# Tuning a minibinder against precorrin-2 dehydrogenase

A glutamate near the end of a highly charged helix is the landmark of this site on precorrin-2 dehydrogenase from Clostridiaceae. Nearby lie a patch of isoleucine and leucine side chains and several lysines and arginines. A 69-residue minibinder was varied against this surface, with each trial made on the best design so far, called the baseline. All structures and outcomes were computed rather than measured, and reflect how a structure prediction model judged each variant's interface.

Target sequence: MKKYYPIMIDLEDKCCTIIGGGKVAERKAISLLEYKAKVRIVGPRLTSILAKLAEDKQILWVSRPYQWGDLDNSCLVYVATNDSDVNRLCYQEARQRGVPINIVDSPHLCDFIVPASIQRGDLSVMVSTNGKSPMLSRRIREELEKRYGQEYEEFVDLLGELRERVLNEIEDIEKRRQIFEAVVYSDILQQHSEGESKSLREKIEEIYKRMR

Starting binder: GYLDDDDDPGARRYVRALKRLVKLDKEGKFDEAFIERVEKEDGVMAKIYAYLARFYAEDPEFREEIRRR

The predicted pose of the binder on its target:
């Protein structure tokens, strides 16, 4: 099993190429579109959803089988076909170009994977066992979903707002740290989830006013 | 194909959206008013979810495939 280096990659406006137009390609394309990638799909056929997206110009469809050269200008590549000859050629082109490639169901040919993760707005938590136990990764992800509830989305947004205020209004670096610490290590999230009447914003404001 | 609970975050949201359509349909809450409400949302992801709802309503093969999950 390969050891994958954990990174967060910015795909906005980057070309991401998918070889194949089936249901696996569809799921990959929709995920990439959520991260605002420029999605290009190469394949003779598309699912109904992918065809509609191409018609609406949300993806670029190259309506033919893969040909050498189709990985050009790609930030990353997915290969989602059942054709082992296509898979082999895509792997060789990726090696020549130095573009990261993921060939579905062929882990020994992949340069990257997408780990199990949870998202709460801008908070992300990822879980990987490098393929040794996808079931354990899923179990841990499910536990994290319960531990880090939806209230974290608002909390992280409010922490971002607090950061801007503190940096603009407080000059003393140690005081800034103390304010961030008081909010982040407080129990206001626990109090909120237990049905407190005050909003998270109100609780953060009380701490800030006390400490500013 | 097979709809499963893939742990890729975008794929998980997509599969969850499909399962929600089936749940709404079984509960009698999937109707033209629901579809029109989804269709008025802005953005590429909203367009995707609107297409899913329309295909679910209008394409028996798509609907049957999703229900098998």
């Amino acid at each position: 099993m390969k050891k994958y280096y954990p990174i967060m990659i910015d795909l906005e406006d980057k070309c991401c190429t998918i070889i194949g137009g089936g249901k696996v390609a569809e799921r990959k394309a929709i995920s990439l579109l959520e991260y605002k990638a420029k999605v290009r799909i190469v394949g003779p056929r598309l699912t109904s959803i992918l065809a509609k997206l191409a018609e609406d110009k949300q993806i670029l469809w190259v309506s033919r089988p893969y040909q050498w050269g189709d990985l050009d200008n790609s930030c990353l590549v997915y290969v989602a076909t059942n054709d082992s000859d296509v898979n082999r050629l895509c792997y060789q082109e990726a090696r020549q170009r130095g573009v990261p490639i993921n060939i579905v169901d062929s882990p020994h040919l992949c340069d990257f994977i997408v780990p199990a993760s949870i998202q709460r707005g801008d908070l992300s938590v990822m879980v990987s066992t490098n393929g040794k136990s996808p079931m354990l990764s899923r179990r841990i992800r499910e536990e994290l979903e319960k531990r880090y509830g939806q209230e974290y989305e608002e909390f992280v947004d409010l922490l971002g707002e607090l950061r801007e205020r503190v940096l603009n209004e407080i000059e003393d670096i140690e005081k800034r740290r103390q304010i961030f610490e008081a909010v982040v290590y407080s129990d206001i999230l626990q109090q909120h989830s237990e049905g407190e009447s005050k909003s998270l914003r109100e609780k953060i404001e009380e701490i800030y006013k006390r400490m500013r | 194909g097979y709809l499963d609970d893939d742990d890729d975050p975008g794929a998980r949201r997509y599969v969850r959206a499909l399962k929600r359509l089936v749940k709404l349909d079984k509960e009698g809450k999937f109707d033209e008013a629901f579809i029109e409400r989804v269709e008025k949302e802005d953005g590429v992801m909203a367009k995707i979810y609107a297409y899913l709802a329309r295909f679910y309503a209008e394409d028996p093969e798509f609907r049957e495939e999703i229900r098998r999950r």

In the starting model, binder Arg13 in helix 1 formed a salt bridge with that glutamate, target Glu34, while binder Met45 in helix 3 rested against it. Further along helix 3, Ile48, Tyr51, Leu52 and Phe55 covered the target patch around Ile30, Ile49 and Leu53. The binder's acidic N-terminal loop reached target Ser31 and Arg141.

## Helix 3 and the outskirts of the site

Trial 1 made the substitution Met45→Arg, and the modelled interface improved greatly. Methionine had only lain against target Glu34. Arginine kept that contact, added a salt bridge to it and donated a hydrogen bond to target Gln119. A long, positive side chain probably suits this carboxylate better than a nonpolar one. Arg45 entered the baseline.

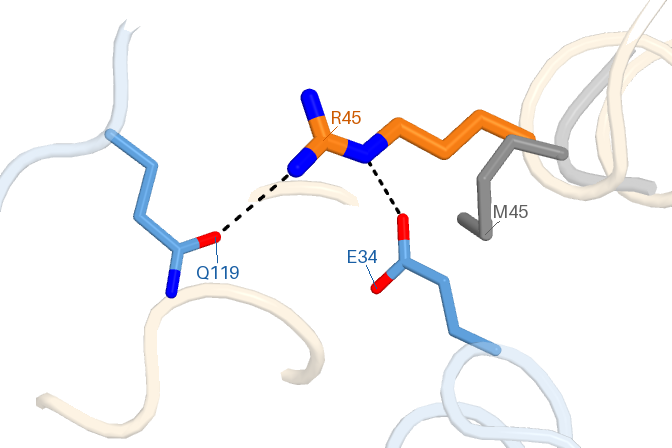
Met45→Arg beside target Glu34 and Gln119, with the old binder laid onto the new pose, the old side chain gray, the new one orange and target residues blue. These views use one predicted model apiece and draw its polar contacts as dashes; the description keeps to bonds found in a majority of the models.

Trial 2, Gly1→Ser at the binder's N-terminus, ranked lower and was dropped. Glycine had no stable partner, and serine only grazed target Asp105, so the contacts do not explain the decline.

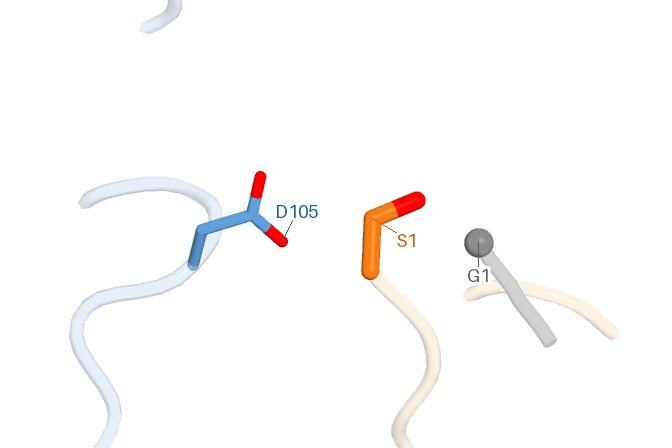
Gly1→Ser with target Asp105.

In trial 3, Glu36→Arg in binder helix 2 was predicted to be strongly deleterious. Neither side chain held a contact with the target, yet binder Arg45 lost its interactions with target Glu34 and Gln119. The charge reversal may have acted indirectly, by disturbing how helix 3 was presented. The binder kept Glu36.

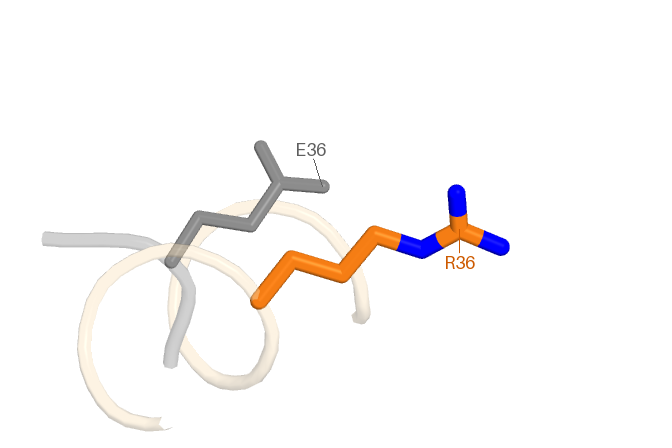
Glu36→Arg, with no target residue near enough to draw.

## Helix 4 and the hydrophobic patch

Trial 4 combined Lys29→Arg, Leu52→Ile, Glu65→Asp and Ile66→Val, and was computed to be favorable. In helix 3, Leu52 had touched only target Ile49, whereas the β-branched isoleucine also reached target Ile30. In helix 4, Glu65 had hydrogen-bonded to target Ser48 while sitting near the like charge of target Glu26. The shorter aspartate paired with target Lys23 instead.

Binder positions 29 and 66 had no lasting target contacts. Elsewhere, binder Tyr49 gained a hydrogen bond to target Glu34, and Arg45 lost its bond to target Gln119. Broader packing and better charge pairing are plausible causes, but no substitution was tested alone. All four were carried forward.

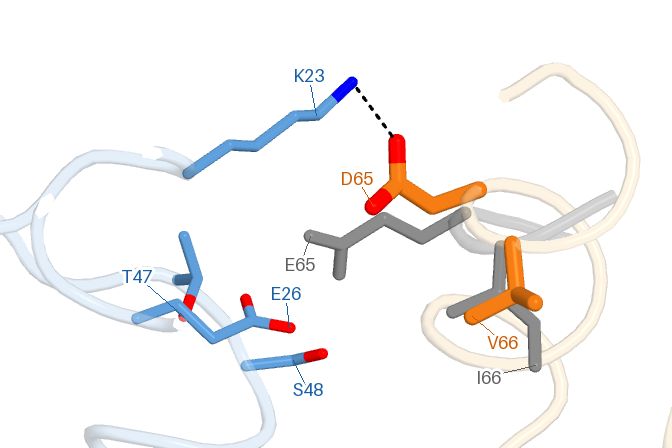
Glu65→Asp and Ile66→Val with target Lys23, Glu26, Thr47 and Ser48.

## The N-terminal loop and its neighboring helices

With Asp7→Phe, Pro9→His, Ala11→Asp and Tyr14→Arg, trial 5 ranked far lower. In the baseline, loop residue Asp7 had skimmed target Val114 to Ala116. In helix 1, Pro9 had met target Gln119, Ala11 had met target Arg27, and Tyr14 had lain across target Glu26, Arg27 and Ile30, hydrogen-bonding to Glu26. The variant could not be placed reliably, so its contacts are unknown. Losing the tyrosine is only one possible cause, and the set was discarded.

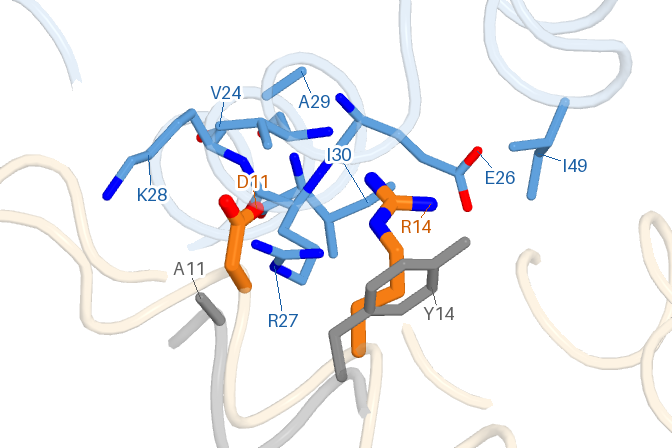
Tyr14→Arg and Ala11→Asp, with the variant laid onto the earlier pose, near target Glu26, Arg27, Lys28 and Ile30.

Trial 6 introduced Leu3→Phe, Asp6→Phe, Ala11→Leu and Tyr51→Arg, and the modelled interface deteriorated sharply. Binder Tyr51 had packed against and hydrogen-bonded with target Lys52, Leu53 and Asp56, while arginine offered only a salt bridge to Asp56. Phe6 gave up the aspartate's salt bridge to target Arg138. Phe3 found target Pro107 and Gly131, and Leu11 stayed on target Arg27. The binder shifted, breaking the bridge from Arg45 to target Glu34. The new nonpolar contacts apparently could not offset these losses, and nothing was kept.

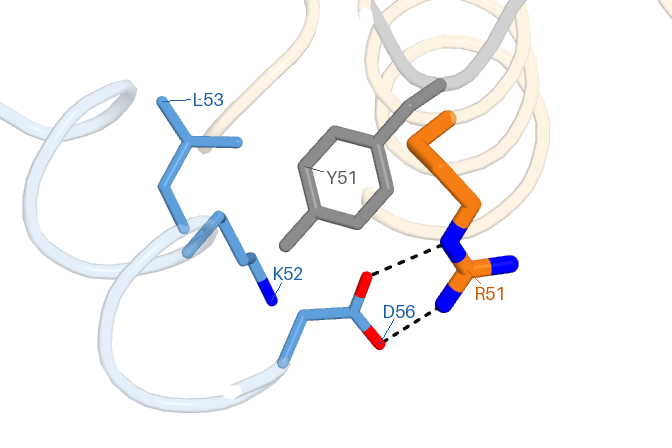
Tyr51→Arg with target Lys52, Leu53 and Asp56.

Asp7→Tyr, Arg13→Phe, Ile52→His and Arg69→Asn made up trial 7, which was computed to be highly unfavorable. In an altered pose, Tyr7 settled on target Pro115 and Ala116 and bonded to the backbone of target Pro134. However, Phe13 lost the arginine's links to target Glu34 and Gln119, His52 no longer reached target Ile30, and Asn69 lost the C-terminal salt bridge to target Glu26. Removing the charged partners of these glutamates may have outweighed the tyrosine's gains. The baseline stood.

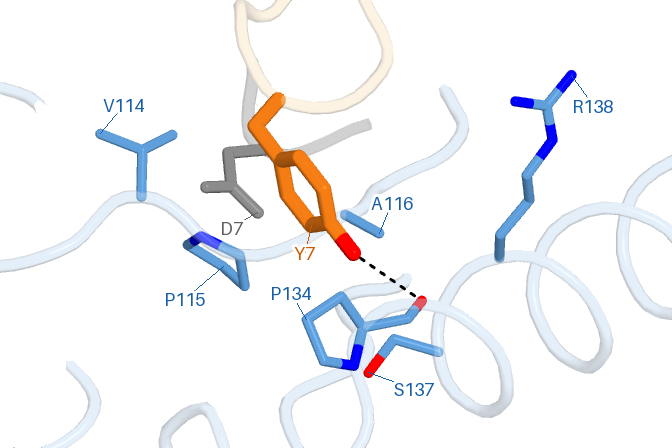
Asp7→Tyr with target Val114, Pro115, Ala116, Pro134, Ser137 and Arg138.

Trial 8 paired Gly1→Ser with Val38→Ala in helix 2 and was predicted to be beneficial. Neither position engaged the target before or after, but binder Asp6 gained salt bridges to target Arg27 and Lys28. Gly1→Ser alone had ranked lower, so it is tempting to credit the alanine. That was on a different baseline, though, and Val38→Ala was never isolated. The effect was presumably indirect, and both substitutions joined the baseline.

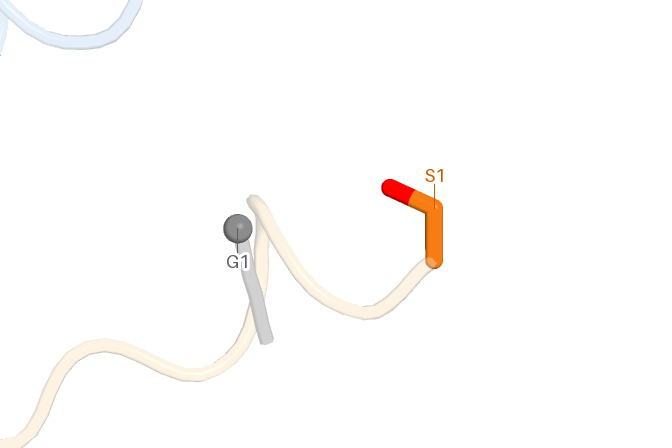
Gly1→Ser, with the old binder laid onto the new pose and no target residue within drawing range.

Trial 9, Asp4→Lys in the binder's loop, was predicted to be neutral. Aspartate had only brushed target Arg27, and lysine found no regular partner. Binder Asp7 and Arg12 lost contacts with target Arg141 at no evident cost, suggesting some slack at this edge. Asp4 stayed.

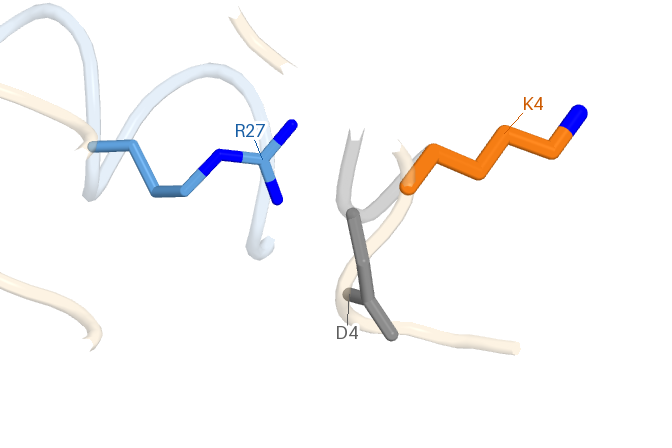
Asp4→Lys with target Arg27.

## The contact faces of helices 1 and 3

Trial 10 brought together Tyr2→Glu, Arg12→Glu, Val44→Glu and Ile48→Leu, and ranked about level with the baseline. Arg12 had bridged to target Glu145 while lying beside the like-charged target Arg141, and glutamate paired with Arg141 instead. Leu48 added target Ile30 to that position's contacts with target Leu33 and Glu34. On the other hand, Glu2 approached the negative target Asp105, and Glu44 kept target Lys36 but left Glu34. Gains and losses may have cancelled, and none of the substitutions was adopted.

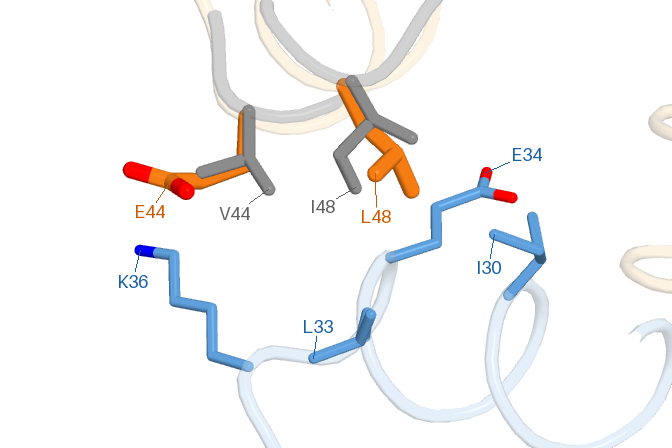
Ile48→Leu and Val44→Glu with target Ile30, Leu33, Glu34 and Lys36.

Pro9→Ala in helix 1, trial 11, left the ranking essentially unchanged. Proline had rested on target Gln119. Alanine also touched target Ile118 and made a backbone hydrogen bond to target Ser117, which fits its having the amide hydrogen that proline lacks. The binder moved, however, and lost other contacts, including Asp8 with target Ser31 and Ile52 with target Ile30. The trade appeared even, and Pro9 remained.

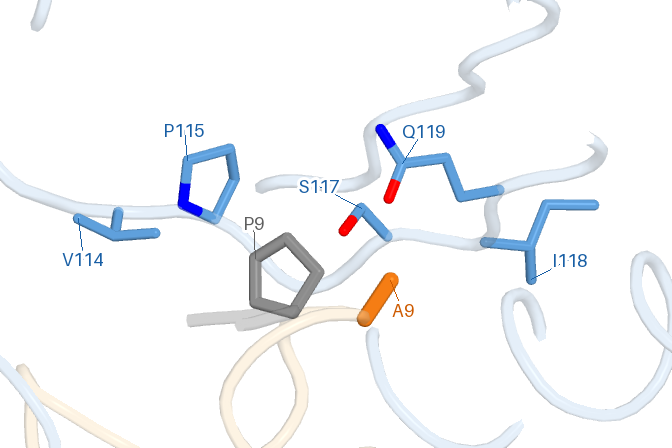
Pro9→Ala with target Val114, Pro115, Ser117, Ile118 and Gln119.

In trial 12, Ile52→Val with Asp65→Pro was computed to be unfavorable. The smaller valine held target Ile49 but not Ile30, and proline removed the salt bridge to target Lys23. Proline may also have strained helix 4. Either substitution could have been responsible, and neither was retained.

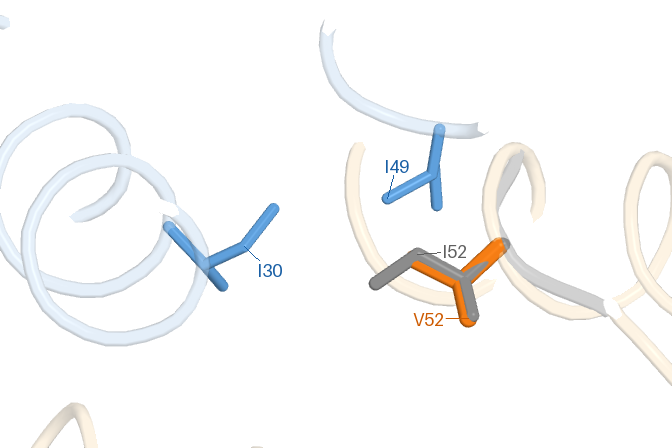
Ile52→Val with target Ile30 and Ile49.

Trial 13 tested Asp6→Lys, Arg12→Tyr, Arg45→Asn and Phe55→Trp, and ranked much lower. Lys6 forfeited the salt bridges to target Arg27 and Lys28, and Tyr12 the one to target Glu145. Asn45 bonded to the backbone of target Ile30 and touched Glu34, but had no charge to pair with it. Trp55 covered the same target residues as phenylalanine: Ser48, Ile49 and Lys52. The lost charge pairs seem the likelier explanation, and the variant was set aside.

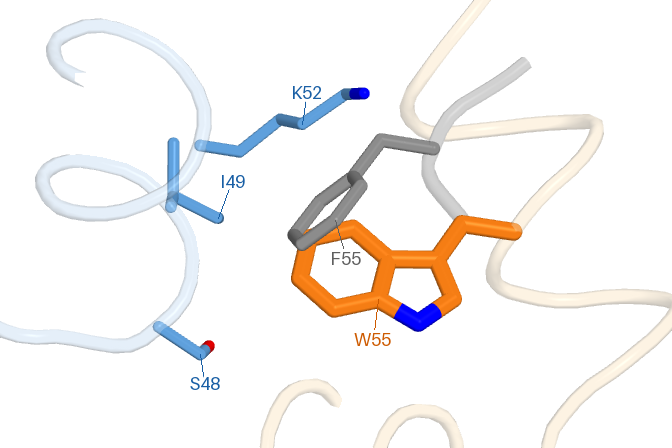
Phe55→Trp with target Ser48, Ile49 and Lys52.

For trial 14, Leu3→Ile, Arg12→Lys, Arg45→Ile and Glu61→Lys were together predicted to be severely deleterious. Ile45 lay against target Glu34 without a salt bridge. Lys12 stayed close to the positive target Arg141 but lost the compensating bridge to target Glu145. Binder positions 3 and 61 shed only marginal contacts. The pose changed, and binder Asp6 parted from target Arg27 and Lys28. Poorer charge matching was again a plausible cause, and the baseline was retained.

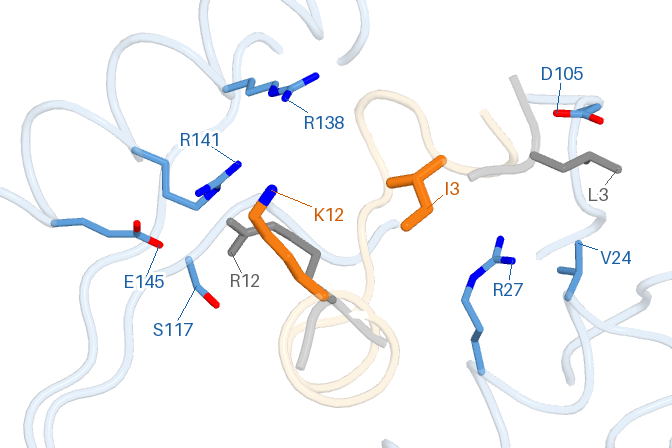
Arg12→Lys and Leu3→Ile with target Arg27, Asp105, Arg138, Arg141 and Glu145.

Trial 15 made Val15→Trp in helix 1, and the modelled interface deteriorated greatly. Valine had fitted against target Arg27, which tryptophan hardly touched. The binder was displaced, with Asp8 leaving target Ser31 and Val114 for Lys28. The indole was probably too bulky for the original arrangement, and Val15 was kept.

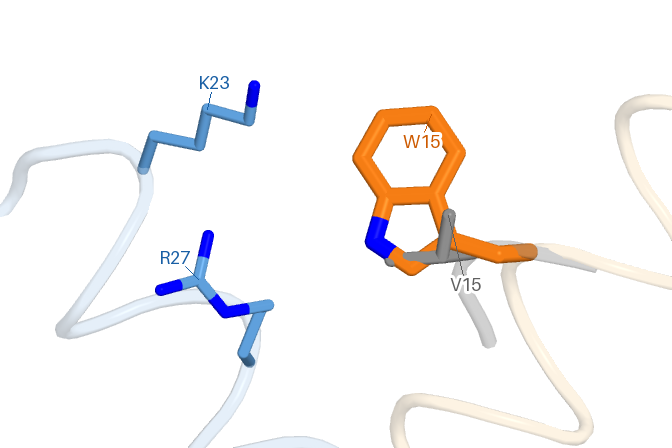
Val15→Trp with target Lys23 and Arg27.

Trial 16, Arg45→Met, restored the starting residue and ranked far lower. Methionine still contacted target Glu34, but the salt bridge vanished, and neighboring binder Val44 came away from target Glu34 and Lys36. This single substitution mirrored trial 1 on a different baseline, supporting the inference that position 45 benefits from a charged partner for the glutamate. Arg45 stayed.

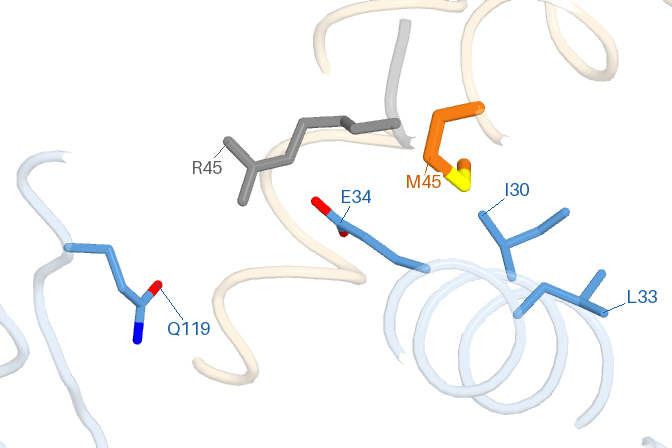
Arg45→Met with target Ile30, Leu33, Glu34 and Gln119.

## The interface as a whole

The best design came from trial 8 and carried Gly1→Ser, Lys29→Arg, Val38→Ala, Met45→Arg, Leu52→Ile, Glu65→Asp and Ile66→Val. It ranked far higher than the start, with a confidently predicted interface.

Final binder: SYLDDDDDPGARRYVRALKRLVKLDKEGRFDEAFIERAEKEDGVRAKIYAYIARFYAEDPEFREDVRRR

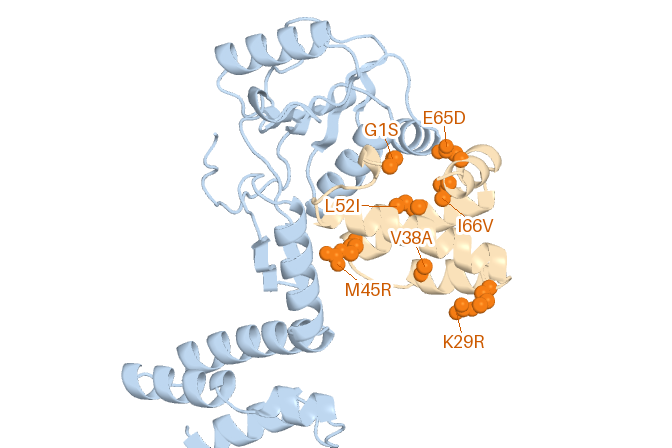
The final complex, with the target pale blue, the binder pale orange and side chains that differ from the start as orange spheres.

The predictions most clearly favor arginine at binder position 45, facing target Glu34 alongside binder Arg13 and Tyr49. Every variant that lost the Arg45 salt bridge ranked far lower. Over the target's hydrophobic patch, they favor a binder face with aliphatic residues at 48 and 52 and aromatic ones at 14, 51 and 55, although that evidence came from combined substitutions.

At the rim, with the same caveat, the favored design offers Asp6 to target Arg27 and Lys28, Asp65 to target Lys23, and Arg69 to target Glu26. Binder positions 4 and 9 tolerated lysine and alanine, respectively. The predictions argue against an uncharged residue at 45, tryptophan's bulk at 15, arginine at 36 despite its lack of target contacts, and removing several salt bridges at once.